# A minibinder against the N-terminal helix of a Pseudomonas acetyltransferase

The binder covers a helical stretch at the N-terminus of its target, an acetyltransferase from Pseudomonas. Phenylalanine, valine and leucine side chains form a nonpolar strip along this surface, bordered by positively charged lysine and arginine.

Target sequence: MKAFQSFRIKVYRLLFSDNRAHTKGVKFNQPAQFVGLGSIVFDSQVTVGVWPSPYLMGGYAYFEARTATAKISVGEGTCFNNSAVVIADRGKVEIGRRCMMGNNFFVADSDFHGLEVENRTNGQYQCADVFIGDDVFFGNDVKVLKGVTIHNGAVIGSGAVVTGDVPAGCIYAGVPAKFVRHISRREGDIVDE

Starting design, a 91-residue minibinder: GIEDLPPKNQEIVRFARGMRRLAAEQGLSDERALRRAEKDALRFARENFDRFDKQGNDRLSPDEFFAMAYAFVQRFGEEFGLTPLLDDDDF

Folding the sequences together gives this model.
């Protein structure tokens, strides 16, 4: 079974990817598809896929820098659990160092379609850069929408939809994600509100 | 073109072109060898399609495609430079 997973990883890169992503030093436990005209750059010690965890054997991660101006960057040591989706349409999705994403993480800088009926299919839609700092922790099934900045050390609860900025060292959760509390500076549960 | 073929035949042709492309990506540059890879993959897919089409719908799911591709590389990969794809050294 390990050899078959390695085969899937290689085939996704060679046959199903059309972007020359920079992934030197990246550990792939799961297939990743790299597509689009833009720039995709992962620093060393990034991990894609986690054993043991759901969706490893049947899933794949999707990284798209859609247009020539689009950029995805991922900092050293960041770990994506299984089935991550990262899409930069026209702008940037920047992810810092040592982040941890749970299963089914989603981030995009784009609406992909205009919100008004007359603009649903004509390419007139909004993009806004996404910035994720260092040491950010994401639970499972988190979605990060366009234009969001998530600052260093933040924690995003499972299932959250992040529609606005998250300050450093804060816990946000829910749909839409809202402030829960500040994270303690030491190991304990003591938090100044 | 290929879109005019029955669905099963379309899948078979796509598979064969995929195996040729894998060989090219692995460094095979001799055009006659690439044509042989495509021809052998086409014959392999014709002979084995029904075995891998577990759903019986004349289509290959991603899992079915990978199973057939893995079997092809196991049998024919040495000639076409594909055997490194069988190594588990991606970890």
């Amino acid at each position: 079974m390990k050899a078959f997973q390695s085969f899937r990883i290689k085939v996704y890169r060679l046959l199903f990817s059309d972007n020359r992503a920079h992934t030197k030093g990246v550990k792939f436990n799961q297939p990743a598809q790299f597509v689009g005209l833009g720039s995709i750059v992962f620093d060393s010690q990034v991990t894609v896929g986690v054993w043991p965890s759901p969706y490893l054997m049947g899933g794949y991660a999707y990284f798209e820098a859609r247009t020539a101006t689009a950029k995805i960057s991922v900092g050293e040591g960041t770990c994506f659990n299984n089935s991550a989706v990262v899409i930069a349409d026209r702008g940037k999705v920047e992810i810092g160092r040592r982040c941890m994403m749970g299963n089914n993480f989603f981030v995009a800088d784009s609406d992909f379609h205009g919100l008004e009926v007359e603009n649903r299919t004509n390419g007139q839609y909004q993009c806004a850069d996404v910035f994720i700092g260092d040491d950010v922790f994401f639970g499972n099934d988190v979605k990060v929408l366009k234009g969001v900045t998530i600052h260093n050390g933040a924690v995003i609860g499972s299932g959250a939809v992040v529609t606005g900025d998250v300050p450093a060292g804060c816990i946000y959760a829910g749909v839409p994600a809202k402030f829960v509390r500040h994270i303690s500076r030491r190991e304990g549960d003591i938090v100044d509100e | 073109g290929i879109e005019d073929l029955p669905p099963k035949n379309q899948e078979i042709v796509r598979f064969a072109r995929g195996m040729r492309r894998l060989a090219a990506e692995q460094g095979l540059s001799d055009e006659r060898a690439l044509r042989r890879a495509e021809k052998d993959a086409l014959r392999f897919a014709r002979e084995n399609f029904d075995r891998f089409d577990k759903q019986g719908n004349d289509r290959l799911s991603p899992d079915e495609f990978f199973a057939m591709a893995y079997a092809f590389v196991q049998r024919f990969g040495e000639e076409f430079g594909l055997t490194p794809l069988l190594d588990d050294d991606d970890f």

In the starting design, binder helix 1 meets target L14 and L15, helix 3 follows the strip from target F4 to F16, and helix 4 and the C-terminal tail gather around target K10. All structures and effects on binding described here are computed predictions, plausible but never measured. Each step mutates the best design so far and is compared with it.

## The helices around the nonpolar strip

Step 1 examines L22→G, and the result is a large loss of predicted binding relative to the starting design. Binder L22, in helix 1, rests against target L14 and L15, whereas the glycine variant cannot be placed reliably on the target. Glycine removes the nonpolar side chain and also tends to destabilize helices, so either effect could contribute. Leucine is retained.

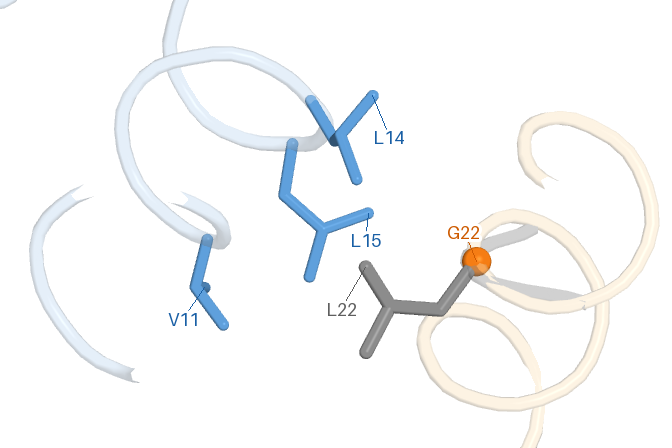
L22→G near target V11, L14 and L15, with the variant laid onto the earlier design's pose, the old side chain gray, the new one orange and target residues blue. Here and below, any dashes link polar atoms that lie close in one sampled model; the text goes by what most predictions agree on, which may be fewer bonds.

In step 2, the predicted change in binding for L85→F is a decrease. Binder L85, in helix 4, lies against target F7 and K10, and with phenylalanine the binding arrangement becomes uncertain. Both side chains are hydrophobic, which suggests that shape matters here and that a rigid ring fits less well than leucine. The mutation is dropped.

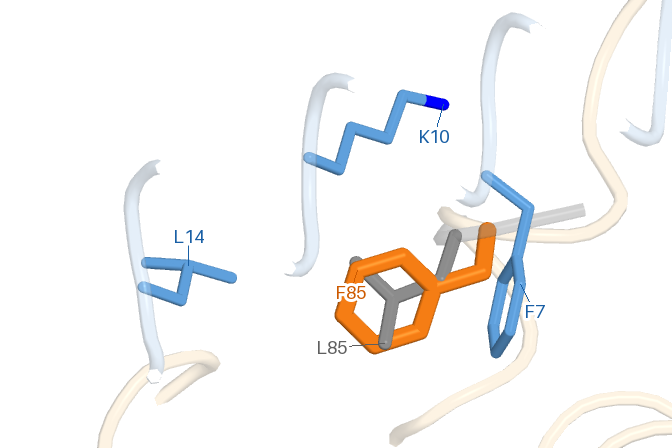
L85→F near target F7, K10 and L14, with the variant overlaid on the earlier design's pose.

Step 3 tests Y70→F, and predicted affinity stays about level. Binder Y70, in helix 3, contacts target F4 and F7. Phenylalanine keeps these partners and adds target A3, while binder L22 picks up target V11. The hydroxyl appears dispensable, but the added contacts bring no clear benefit, and tyrosine stays.

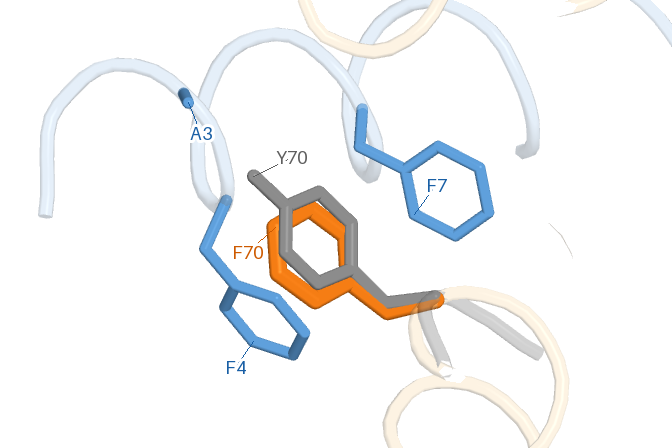
Y70→F beside target A3, F4 and F7.

Where L22→N and L85→N are made together, in step 4, predicted affinity falls sharply. The binder leucines cover target L14 and L15 and target F7 and K10, respectively, and the variant yields no dependable complex. A polar amide is probably a poor partner for these carbon-rich surfaces, although the loss cannot be divided between the mutations. Neither is kept.

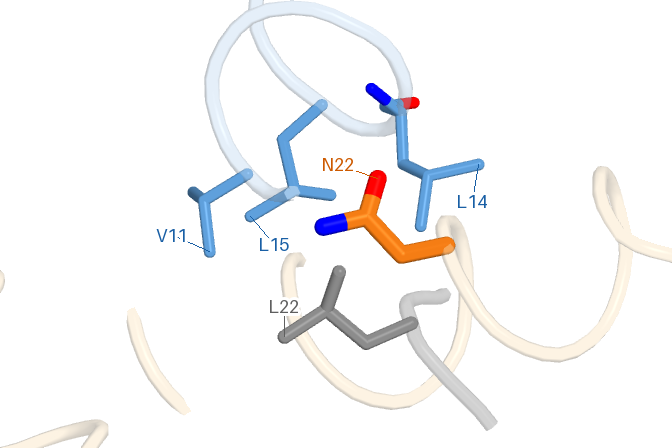
L22→N near target V11, L14 and L15, with the variant overlaid on the earlier design's pose.

## The tail and the flanks of the strip

F91→D, in step 5, is of interest because it leaves predicted binding about the same. Binder F91, the last residue of the tail, leans on target K2 and N29, while aspartate only grazes target K27. Binder L22 also loses its contact with target L15. The terminal ring seems to contribute little in this design, and the starting sequence remains the best design so far.

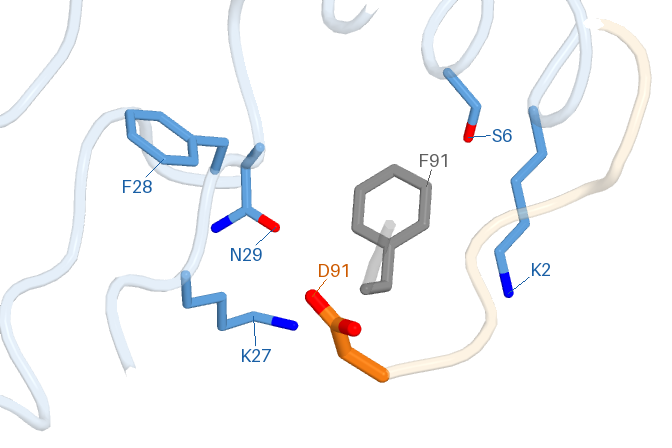
F91→D with target K2, S6, K27, F28 and N29.

Following E25→F in step 6, the complex shows greatly impaired predicted binding. Binder E25, in helix 1, touches target L14, and the phenylalanine variant has no well-defined position on the target. A ring might seem a natural partner for leucine, and the contacts do not explain the loss. The mutation is discarded.

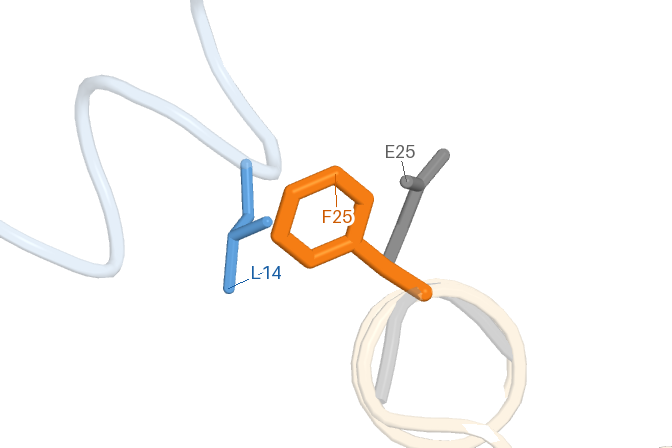
E25→F beside target L14, with the variant overlaid on the earlier design's pose.

Step 7 examines D89→Y, and the result is a loss of predicted binding. Binder D89, in the tail, forms a salt bridge with target K10, and the tyrosine variant cannot be positioned with confidence. Removing a negative charge next to that lysine is a plausible cause, as is the added bulk. Aspartate is retained.

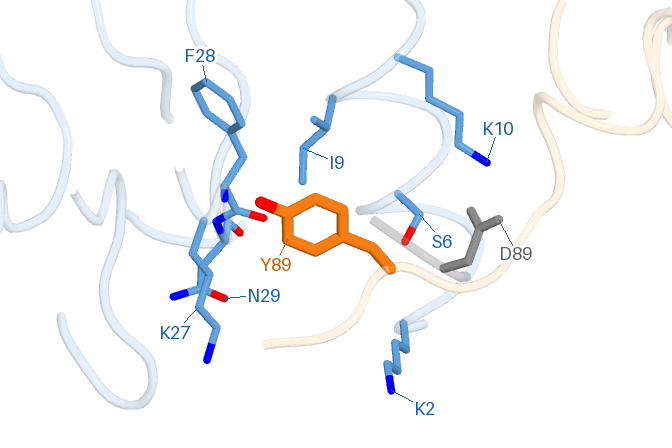
D89→Y near target residues including S6, I9 and K10, with the variant overlaid on the earlier design's pose.

For A67→M, in step 8, there is essentially no change in predicted binding. Binder A67, in helix 3, only just reaches target F4, and the longer methionine settles against the ring. Extra packing at this end of the strip apparently adds little, so alanine stays.

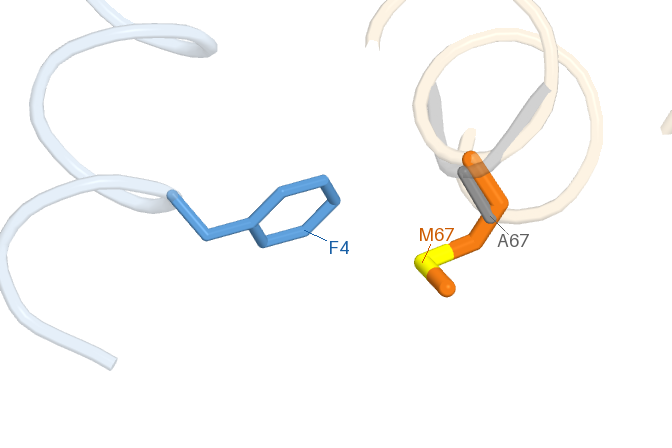
A67→M beside target F4.

## Around target K10 and L14

Step 9 combines L22→V with L85→Y, and predicted affinity is far lower. The leucine contacts, with target L14 and L15 from helix 1 and target F7 and K10 from helix 4, give way to an uncertain arrangement. Valine is shorter than leucine and less suited to a helix, and tyrosine resembles the ring disfavored in step 2. Either could be responsible, and neither is carried forward.

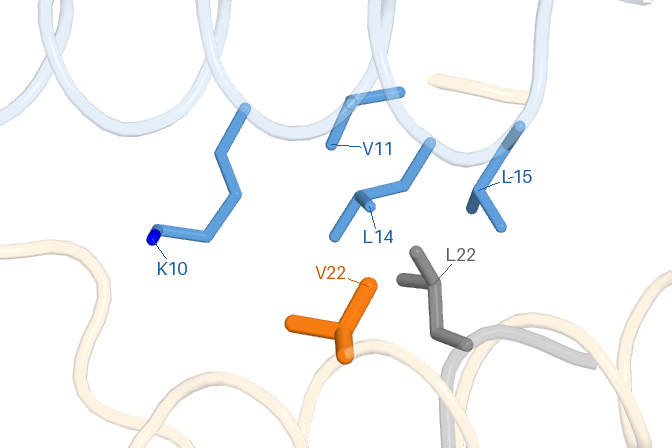
L22→V with target K10, V11, L14 and L15.

Where Q26→A and L86→R are made, in step 10, predicted affinity declines. Binder Q26, in helix 1, merely brushes target L14, and binder L86, in helix 4, is similarly marginal against target A3 and K10. No reliable complex emerges for the variant, which such light contacts do not readily explain. Arginine might be unwelcome near a positively charged surface, but its effect is not isolated. Both mutations are dropped.

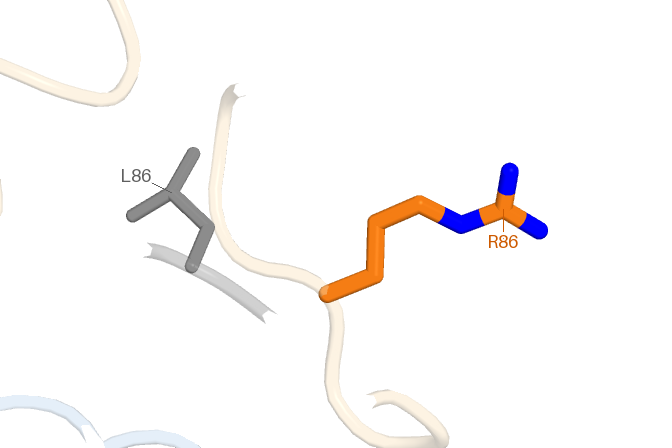
L86→R, with the variant overlaid on the earlier design's pose and no target residue close enough to be drawn.

The pair E25→K and D87→S, in step 11, is of interest because it greatly improves predicted binding. Binder K25 lies against target L14, as the glutamate does. In the tail, S87 keeps the backbone hydrogen bond that D87 makes to target K10 and adds a further hydrogen bond to that lysine. Elsewhere, binder F66 gains contact with target F7, and binder D89 gains a backbone hydrogen bond to target K10.

The tail may now fit more closely around the lysine, although neither mutation can be credited alone. The pair makes the binder less negative, so simple attraction to a positive surface is an unlikely explanation. Both mutations are carried forward in the new best design so far.

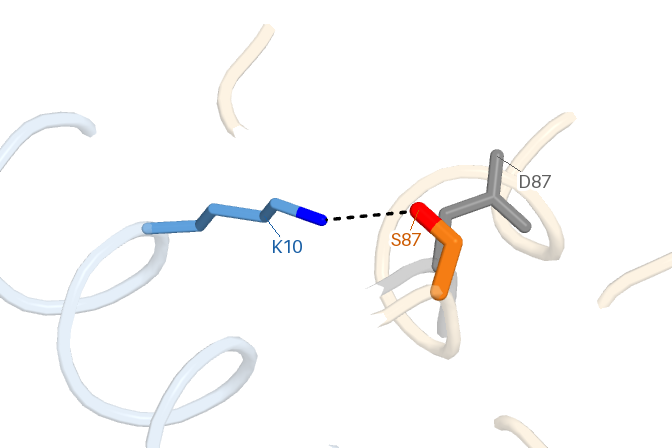
D87→S beside target K10.

Following F91→M in step 12, the complex shows roughly unchanged predicted binding. In the best design so far, binder F91 rests on target K10 and L14, while methionine meets target I9 instead. As in step 5, the end of the tail changes partners with little consequence, suggesting that it is not a firm anchor. Phenylalanine stays.

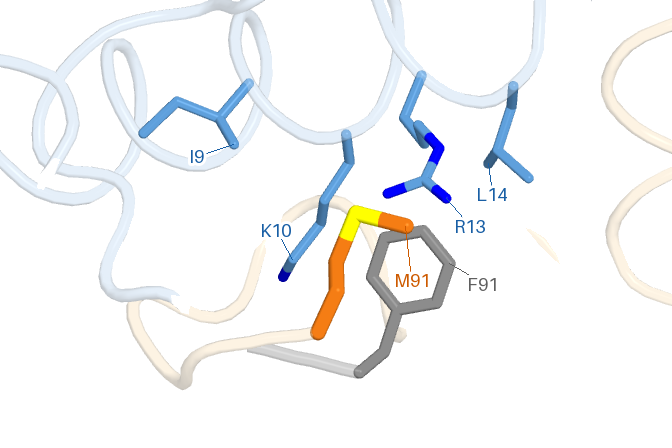
F91→M with target I9, K10, R13 and L14.

## Helix 3 and the middle of the strip

Step 13 examines F66→V, and the result is a large gain in predicted binding over the best design so far. Binder F66 contacts target F4, F7, R8, V11, Y12 and F16, and valine keeps all of these except Y12. Binder D63 now forms a salt bridge with target R8, binder K25 hydrogen-bonds to the backbone of target L14, and binder F65 gains contact with target L15. Binder P84 and D89 give up their backbone hydrogen bonds to target K10.

One reading is that the large ring holds the helices slightly apart, whereas valine lets its neighbors reach the target while still covering the nonpolar strip. V66 joins K25 and S87 in the best design so far.

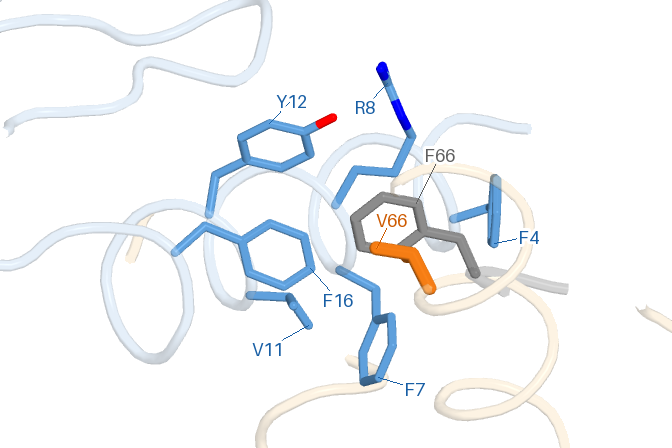
F66→V among target F4, F7, R8, V11, Y12 and F16.

## Contacts from target K10 to F16

In step 14, the predicted change in binding for K25→L is a decrease. Leucine still touches target L14 but cannot make the lysine's hydrogen bond to that residue's backbone. The tail also shifts: binder S87 loses its backbone hydrogen bond to target K10, and binder F91 leaves target K10 and L14 for target F28. Together with step 6, this suggests that a purely nonpolar side chain does not suit binder position 25. Lysine is retained.

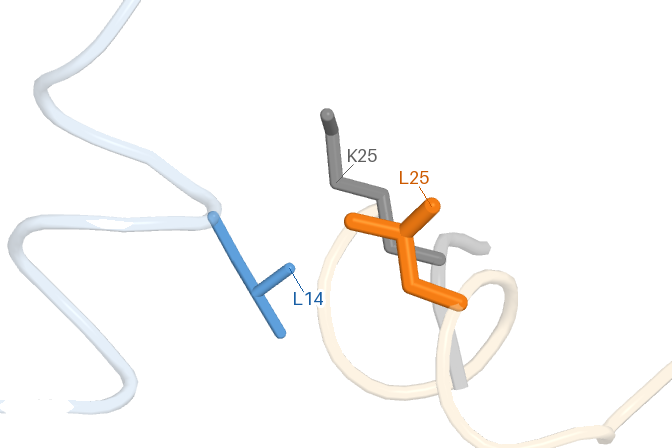
K25→L beside target L14.

Step 15 combines R21→E with L85→F, and predicted affinity is lower. In helix 1, glutamate preserves the arginine's contact with target L15. Binder F85 keeps the backbone hydrogen bond to target K10 that L85 makes in this design, but loses the leucine's packing against target F7 and K10. Binder S87 again loses its backbone hydrogen bond to target K10, binder F91 leaves target K10 and L14, and binder Y70 gains target A3. The result agrees with step 2, although the charge reversal at binder position 21 may also contribute. Neither mutation is kept.

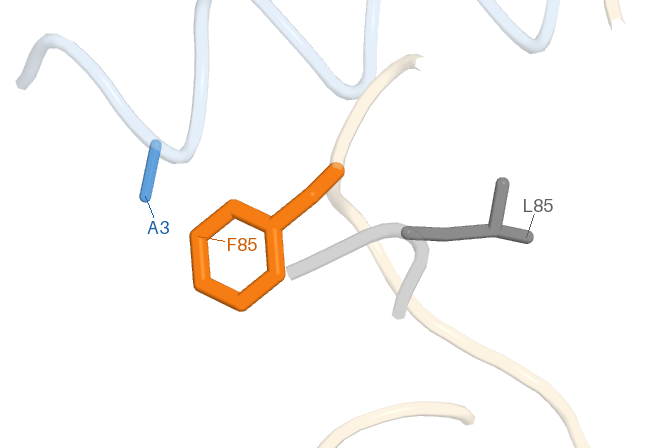
L85→F near target A3, with the old binder overlaid on the new pose.

Where K25→F and L85→P are made, in step 16, predicted affinity drops steeply. Binder F25 touches target L14 without the lysine's hydrogen bond, and P85 makes no persistent contact in place of the leucine's hold on target F7 and K10. Binder L22 trades target L15 for F7 and K10, and binder Q26 also reaches target K10. The salt bridge from binder D63 to target R8 disappears, as does the backbone hydrogen bond from binder S87 to target K10. The interface appears to shift, perhaps partly because proline distorts helix 4, but the mutations are not separated here. Both are discarded.

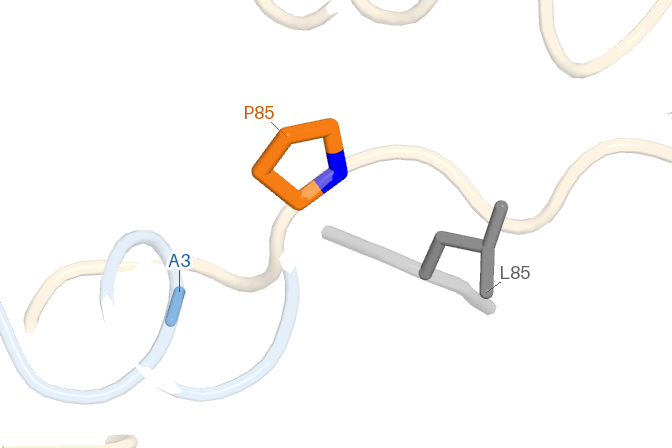
L85→P near target A3, with the old binder overlaid on the new pose.

The pair L22→K and F65→V, in step 17, is of interest because it severely impairs predicted binding. Binder L22 covers target L14 and L15, and binder F65, in helix 3, covers target L15 and F16. The variant has no trustworthy placement on the target. Lysine brings a charge to this nonpolar patch and valine offers it less surface, so both are plausible contributors. Neither is adopted.

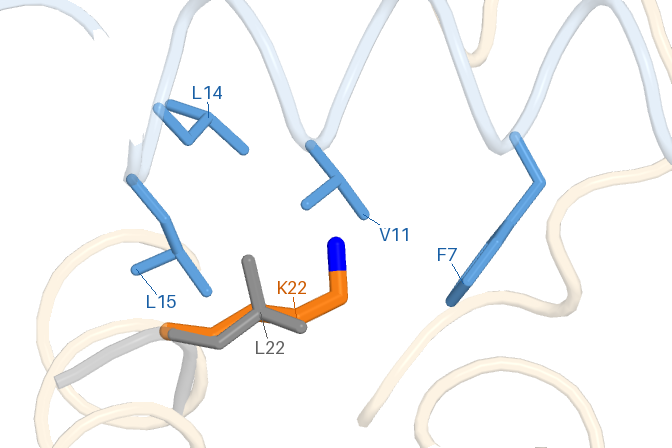
L22→K near target F7, V11, L14 and L15, with the variant overlaid on the earlier design's pose.

## The interface as a whole

The best design overall carries E25→K, F66→V and D87→S. It is predicted to bind far better than the starting design, and its interface is modelled with confidence.

Final sequence: GIEDLPPKNQEIVRFARGMRRLAAKQGLSDERALRRAEKDALRFARENFDRFDKQGNDRLSPDEFVAMAYAFVQRFGEEFGLTPLLSDDDF

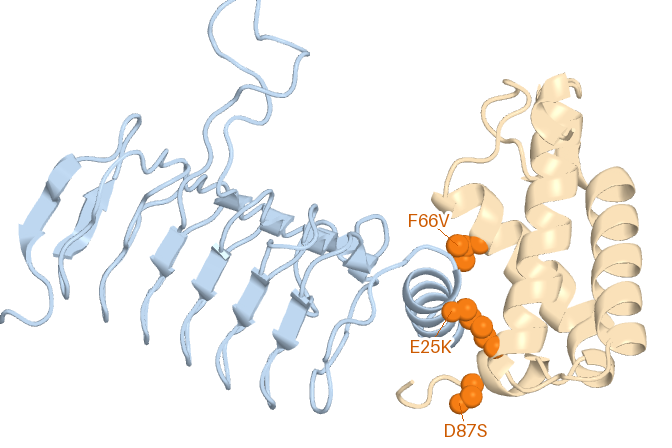
The whole final complex, with the target pale blue, the binder pale orange and the side chains that differ from the start shown as orange spheres.

The predictions favor a nonpolar core whose side chains are sized to fit the target helix. Binder L22 and F65 cover target L14 to F16, with binder R21 alongside target L15, while binder A69, Y70, V73 and L85 surround target F7. Leucine is preferred at binder positions 22 and 85, where every variant with a replacement fares worse, although only L22→G and L85→F are tested alone. At binder position 66, compact valine is strongly favored over phenylalanine, and position 70 accepts either tyrosine or phenylalanine.

Around that core, the predictions favor well-placed polar groups. Binder K25 reaches the backbone of target L14, binder D63 pairs with target R8, and the tail, carrying S87 and D89, hydrogen-bonds to target S6 and K10. Serine at binder position 87 is supported only in combination with K25, while positions 67 and 91 tolerate the replacements tried without clear gain. The changes to avoid are a small or polar residue at binder position 22, a purely hydrophobic one at 25, and an aromatic ring at 66, 85 or 89.